# Tuning a minibinder against an IS200/IS605 family transposase

The target was a bacterial IS200/IS605 family transposase.

Target sequence: MPKTLNQVWVHAVWSTKDRLPLLKRYFRGELNIYIKENSLEWGIQVDVVNGMQDHLHVLFKLPTTVSVADAIKQMKGASSRWVNENYYPTGKFEWQQGYGVFSVGRNEINRVRNYIYNQEYHHQNRSFQDEIKQFDIRRM

Starting binder: METELFELAEKFRTDDYDVDLAVMNFNDSTNGEGITATIRITNKATGESAIKSGSLPMMAASAEDFLEDFVAQ

A model of the two together, with the target as the first chain:
Amino acid sequence: MPKTLNQVWVHAVWSTKDRLPLLKRYFRGELNIYIKENSLEWGIQVDVVNGMQDHLHVLFKLPTTVSVADAIKQMKGASSRWVNENYYPTGKFEWQQGYGVFSVGRNEINRVRNYIYNQEYHHQNRSFQDEIKQFDIRRM
Amino acid sequence: METELFELAEKFRTDDYDVDLAVMNFNDSTNGEGITATIRITNKATGESAIKSGSLPMMAASAEDFLEDFVAQ
């Protein structure tokens, strides 16, 4: 593909069902790696994944062959299966239906990557709900 | 519909303008409503900005005109 197509970068956020704190610290890093590597098998280039006990942030480049909704559905579906298979054999882990998605300009990629990488710092004094309000650009 | 808005945001993101797009659909007990999209465009030189929000279908139909009007002024 020539460089004439716009590269669409997406910052996506979603939570565990009912925001239950099921993403335990001892496996969260492993989950992040799985999402990145598994998504590549589907042609979705994930730059960074990180989050807390009840939610995840993903920065990815949207391929021209996949919609935003389908990319997120694939990541959520594969990761929920992985979490259940490895850490919740009764199958109790679920993601909450829905997500937030935000555009990322080329000059913002490093800033967003660093924001996602440093999630524990950002949530020492702020909840997921507080964070989502910061991404609601209607807030003036 | 989301993809089209993301592509539109990239189209209008230039040296002179920033564009921010958020699509919010969190299905918890307090937000069981439909998908909302918000787009903001900012003139980098002046700091002037404008914002438009609505349902995802309404924004897919109207966001381009909104952005063109801002740039034309």
């Amino acid at each position: 593909m020539p460089k004439t197509l716009n590269q669409v970068w997406v910052h996506a956020v979603w939570s565990t069902k009912d925001r239950l704190p099921l993403l335990k610290r001892y496996f969260r890093g492993e989950l992040n790696i799985y999402i990145k590597e598994n998504s590549l098998e589907w042609g979705i280039q994930v730059d960074v994944v990180n989050g807390m006990q009840d939610h995840l942030h993903v920065l990815f480049k949207l391929p021209t062959t996949v919609s935003v909704a389908d990319a997120i559905k694939q990541m959520k579906g594969a990761s929920s299966r992985w979490v259940n298979e490895n850490y919740y054999p009764t199958g109790k882990f679920e993601w909450q239906q829905g997500y937030g998605v935000f555009s990322v300009g080329r000059n913002e990629i490093n800033r967003v990557r660093n924001y996602i990488y440093n999630q524990e710092y950002h949530h020492q004094n702020r909840s997921f709900q507080d964070e989502i309000k910061q991404f609601d650009i209607r807030r003036m | 519909m989301e993809t089209e808005l993301f592509e539109l945001a990239e189209k209008f993101r230039t040296d002179d303008y920033d564009v921010d797009l958020a699509v919010m659909n969190f299905n918890d007990s307090t937000n069981g409503e439909g998908i909302t999209a918000t787009i903001r465009i900012t003139n980098k030189a002046t700091g002037e900005s404008a914002i438009k929000s609505g349902s995802l279908p309404m924004m897919a139909a109207s966001a381009e005109d909104f952005l063109e009007d801002f740039v034309a002024q």

All structures and outcomes here were predicted by computer, and none was measured in the laboratory.

## Round 1: E10→L and R13→F

Together, E10→L and R13→F made the design far less likely to bind, by the model. Binder E10 had rested against target N6, while R13 had hydrogen-bonded to target S103 and touched G105. The variant could not be placed reliably on the target. Phenylalanine cannot supply arginine's hydrogen bond, which may have mattered, but neither mutation was tested alone. The starting design remained the template, the best so far and the basis for the next round.

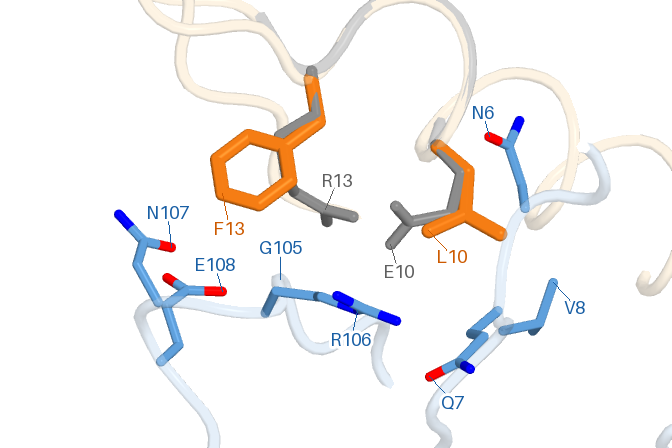
E10→L and R13→F overlaid on the template's pose near target N6 and G105, with old side chains gray, new ones orange and target residues blue. Dashes in these pictures mark polar contacts in a single prediction; the text goes by what most predictions agree on, which may be fewer bonds.

## Round 2: E7→T

E7→T was predicted to be harmless but brought no gain, so it was not kept. In the binder's first helix, the glutamate had only grazed target N6 and V8, and threonine grazed V8 alone. There was apparently little interaction to lose.

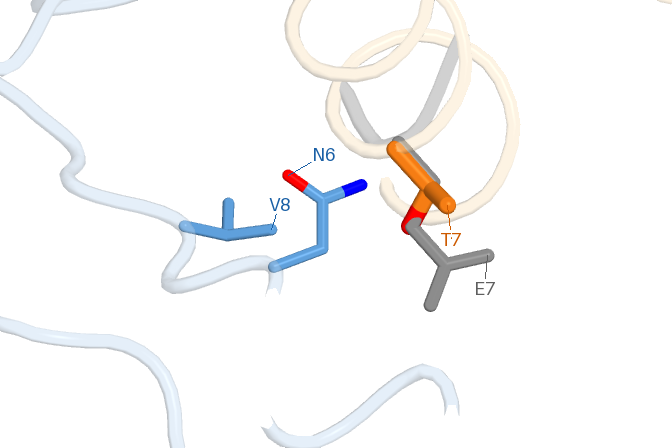
E7→T beside target N6 and V8.

## Round 3: F26→K

The mutation F26→K was predicted to stabilize the complex and entered the template. This binder loop residue had lain against target Y99, G100 and I132, whereas lysine just brushed Q97 and G98.

Elsewhere, binder T3, M24 and T30 gained packing against target L62, G100 and A69, respectively. Binder E2 lost its hold on target Y99, and T3 its hydrogen bond to the target V68 backbone. Since lysine itself touched so little, the benefit may have come from this wider resettling.

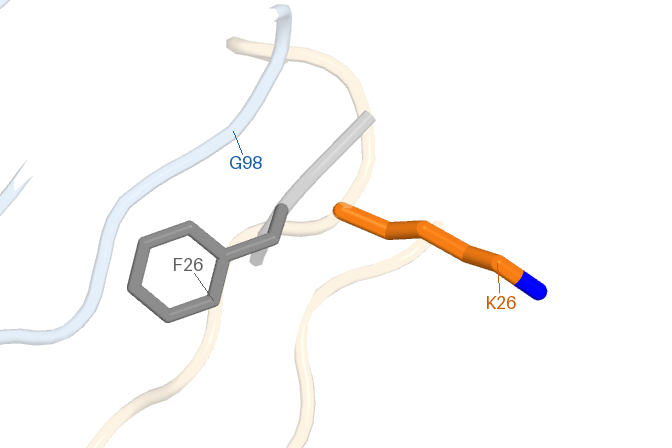
F26→K near target G98, with the old binder overlaid on the new pose.

## Round 4: N27→Y

With N27→Y, the design became more likely to bind, by the model. The loop asparagine had skimmed target Q97 and G98. Tyrosine made a backbone hydrogen bond to Q97, and binder T3 regained its bond to target V68. Because the new bond used the main chain, the ring may have helped by shaping the loop. The mutation was carried forward.

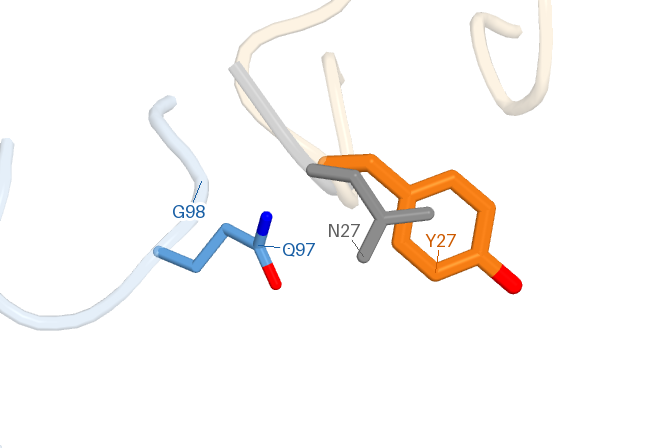
N27→Y alongside target Q97 and G98.

## Round 5: K26→Y

K26→Y was predicted to destabilize the complex severely, and lysine stayed. Like lysine, tyrosine hardly reached the target, grazing only G98. Nearby binder D28, however, lost its salt bridge to target K76, its packing against Q97 and its hydrogen bond to the G98 backbone. An aromatic ring at position 26 may favor a loop arrangement that fits poorly, which would also suit the earlier gain from removing phenylalanine.

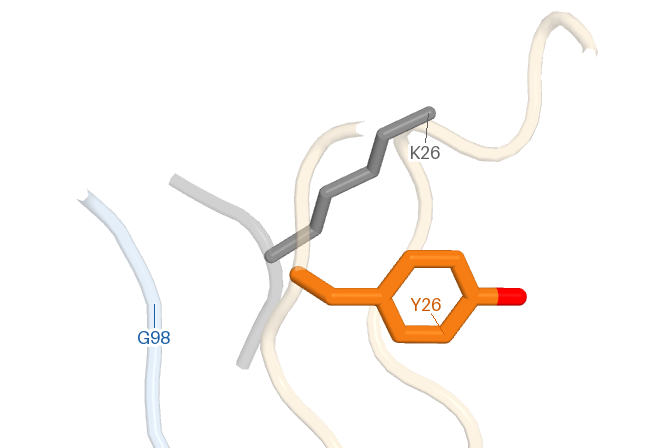
K26→Y next to target G98.

## Round 6: E2→I and E7→R

The pair E2→I and E7→R was predicted to be helpful, and both joined the template. Binder E2 had contacted target V68 and A69, hydrogen-bonding to the latter's backbone. Isoleucine kept only the contact with V68, a natural nonpolar partner. Binder R7 stayed peripheral, brushing target V8 and T64, while binder T3 lost its packing against target L62. Better hydrophobic matching or the removal of negative charge could explain the gain, but the credit could not be divided.

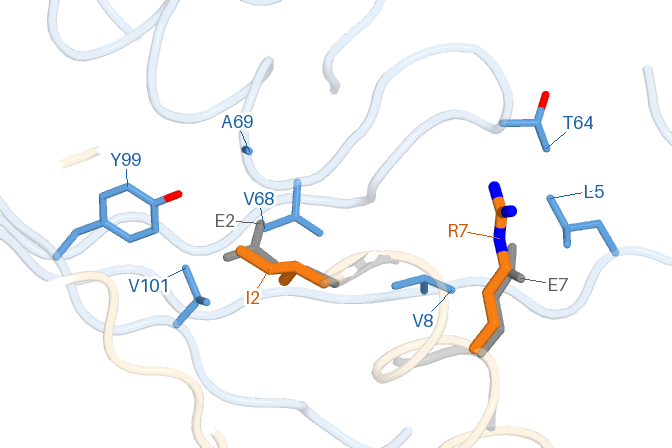
E2→I and E7→R with target V8, T64, V68 and A69.

## Round 7: F6→L

By the model, F6→L left the design much less likely to bind, and it was discarded. From the first helix, the binder's phenylalanine had reached target V8, V10, V68, V101, F102 and S103. Leucine retained only V8 and S103, and binder V23 also lost its packing against target V101. The smaller side chain probably underfilled this largely hydrophobic patch, and new contacts by binder T3 and R40 did not compensate.

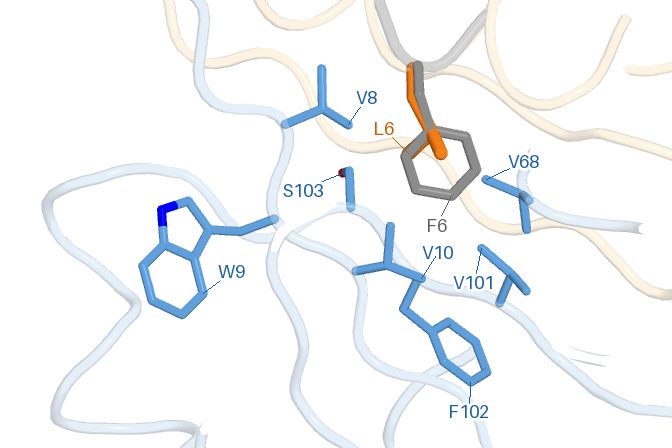
F6→L among target V8, V10, V68, V101, F102 and S103.

## Round 8: D20→Q

D20→Q was predicted to be neutral, so the template kept aspartate. In the binder's first strand, D20 had sat near the similarly charged target E108. Glutamine removed that pairing and leaned on target I137, but binder D18 now lay close to E108. The repulsion may simply have moved.

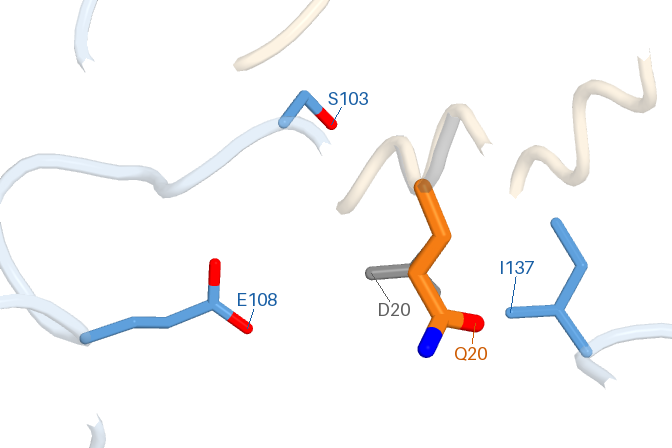
D20→Q near target S103, E108 and I137.

## Round 9: M58→E

After M58→E, the design was about as likely to bind as before, by the model. Neither side chain, in the binder's second helix, made lasting contact with the target, which probably explains the tolerance. Binder Y27 gained contacts with target Q97, while binder D28 lost its packing against target Y99. The template was unchanged.

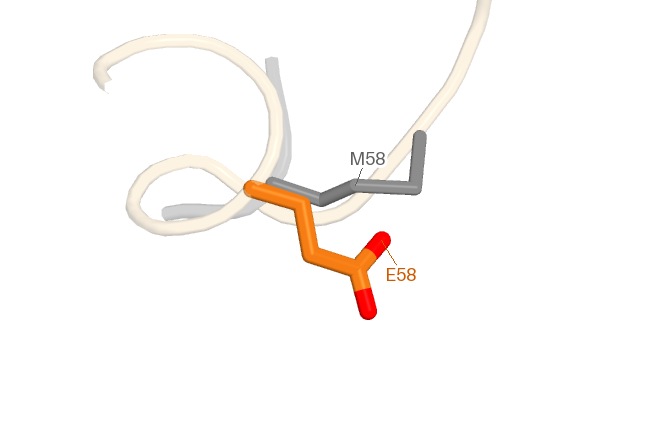
M58→E, with no target residue near enough to draw.

## Round 10: F6→L and Y27→N

Combining F6→L with Y27→N was predicted to be very harmful, and neither was kept. Leucine again reached only V8 and S103 of the target patch, while binder position 27 lightly touched target Q97 and G98 with either side chain. F6→L alone had already caused a large predicted loss, so this round said little about reversing the tyrosine.

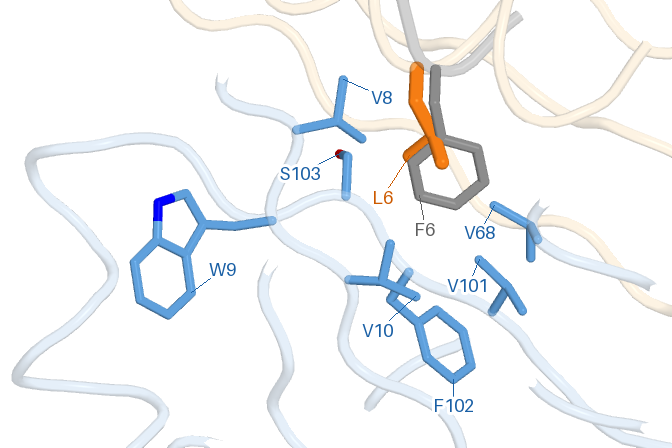
F6→L facing target V8, V10, V68 and V101.

## Round 11: R40→Q

R40→Q was predicted neither to stabilize nor to destabilize the complex, and was set aside. Arginine in the binder's second strand had rested on target M140, whereas glutamine only skimmed I137. The M140 contact thus appeared dispensable.

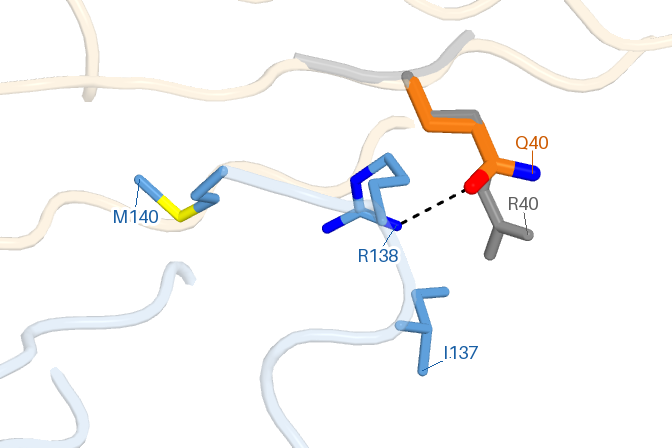
R40→Q beside target I137, R138 and M140.

## Round 12: K26→N and I51→Y

The variant carrying K26→N and I51→Y was less likely to bind, by the model, and the template stood. Asparagine lost lysine's faint contacts with target Q97 and G98. In the binder's third strand, tyrosine lay against target R138 just as isoleucine had, and binder R40 gained a hydrogen bond to the target I137 backbone. These contacts did not explain the decline or single out either mutation.

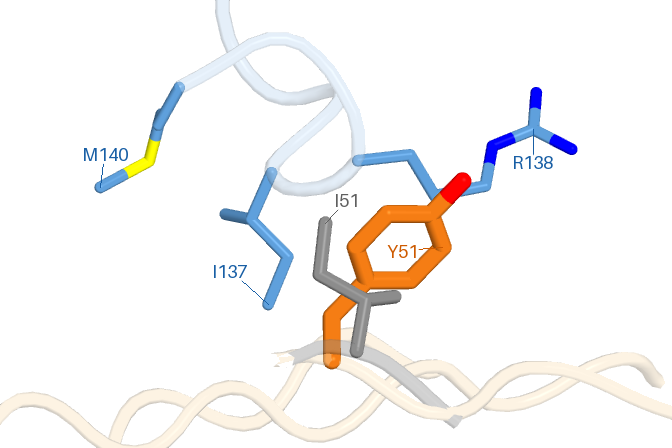
I51→Y near target I137, R138 and M140.

## Round 13: A60→E and A63→F

A60→E and A63→F were predicted to be harmless together, though no improvement, and were not adopted. Both positions, in the binder's second helix, lacked persistent target contact before and after. Binder Y27 and R40 gained contacts with target Q97 and I137, respectively, while binder M24 lost its packing against target F102, with no evident net effect.

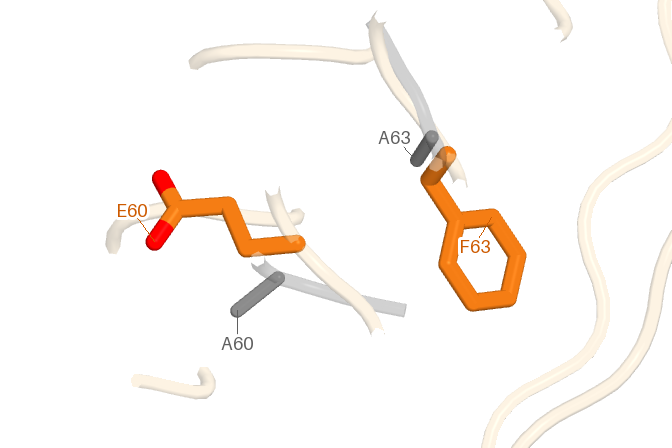
A60→E and A63→F, with no target residue within drawing range.

## Round 14: F6→I

A large destabilization of the complex was predicted for F6→I, so phenylalanine stayed. Like leucine, isoleucine held only target V8 and S103, and binder V23 again lost its packing against target V101. Gains at binder T3, L21 and Y27 did not offset this. Hydrophobicity alone seemed insufficient without the ring's breadth.

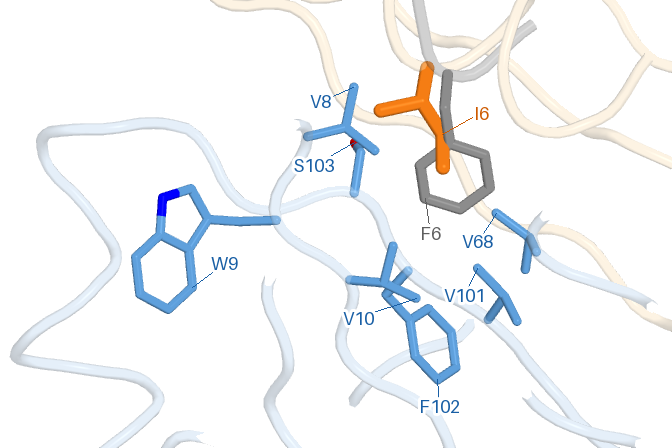
F6→I among target V8, V10, V68, V101, F102 and S103.

## Round 15: L21→D

L21→D was predicted to be highly harmful and was dropped. Binder L21 had hydrogen-bonded through its backbone to target S103, helping to pair the two proteins' strands. With aspartate, no dependable bound arrangement emerged. Aspartate is a poor strand former and costly to bury, so it may have undermined bonds that its side chain never took part in.

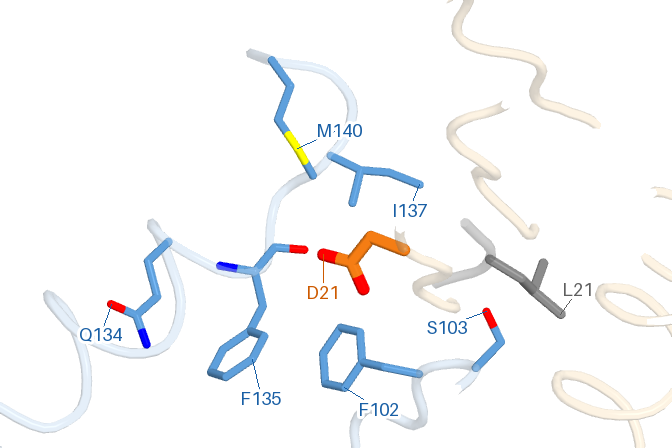
L21→D overlaid on the template's pose near target F102, S103 and I137.

## Round 16: A22→L and D28→N

A22→L with D28→N made binding far less likely, by the model, and both were rejected. Binder A22 had fitted against target F102 and I137. Leucine kept only F102, which binder M24 stopped packing against, although binder R13 and L21 gained packing on target S103. In the loop, asparagine preserved the contacts with target Q97 and G98, but lost Y99 and exchanged the K76 salt bridge for a hydrogen bond. Crowding in the strand, the lost charge or both could have been responsible.

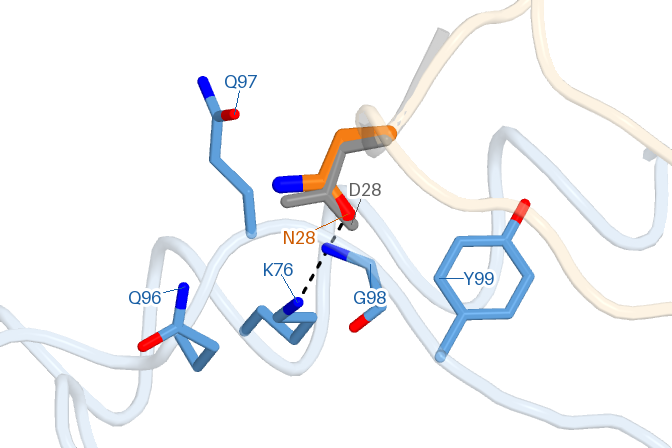
D28→N with target K76, Q97, G98 and Y99.

## The final design and what the target wants

The best design carried E2→I, E7→R, F26→K and N27→Y. By the model, it was far more likely to bind than the start, and its interface was predicted with confidence.

Final binder: MITELFRLAEKFRTDDYDVDLAVMNKYDSTNGEGITATIRITNKATGESAIKSGSLPMMAASAEDFLEDFVAQ

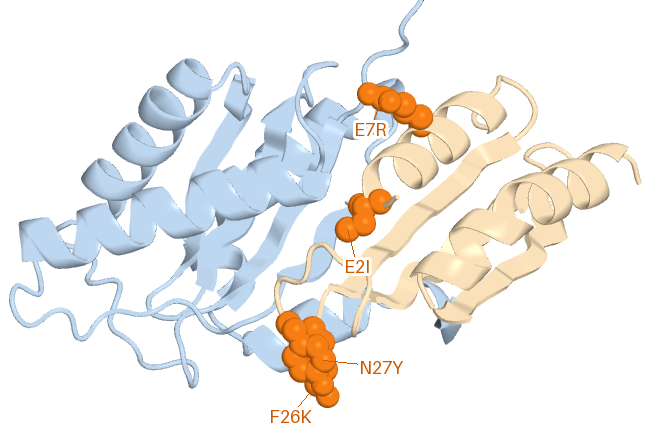
The whole final complex, with the target pale blue, the binder pale orange and side chains that differ from the start as orange spheres.

The predictions favored phenylalanine at binder position 6, spanning the target's hydrophobic patch around V8, V10, V68 and V101. They also favored a binder strand whose L21, V23 and N25 paired with the backbone of target S103, V101 and Y99. In the following binder loop, lysine was preferred at 26 and tyrosine at 27.

Paired mutations gave less certain support for nonpolar I2 with R7, for E10 with the hydrogen-bonding R13, and for a small A22 with an acidic D28 facing target K76. Binder positions 7, 20, 40, 58, 60 and 63 tolerated the changes tried. The substitutions to avoid, by the model, were smaller aliphatic side chains at 6, aspartate at 21 and aromatic rings at 26.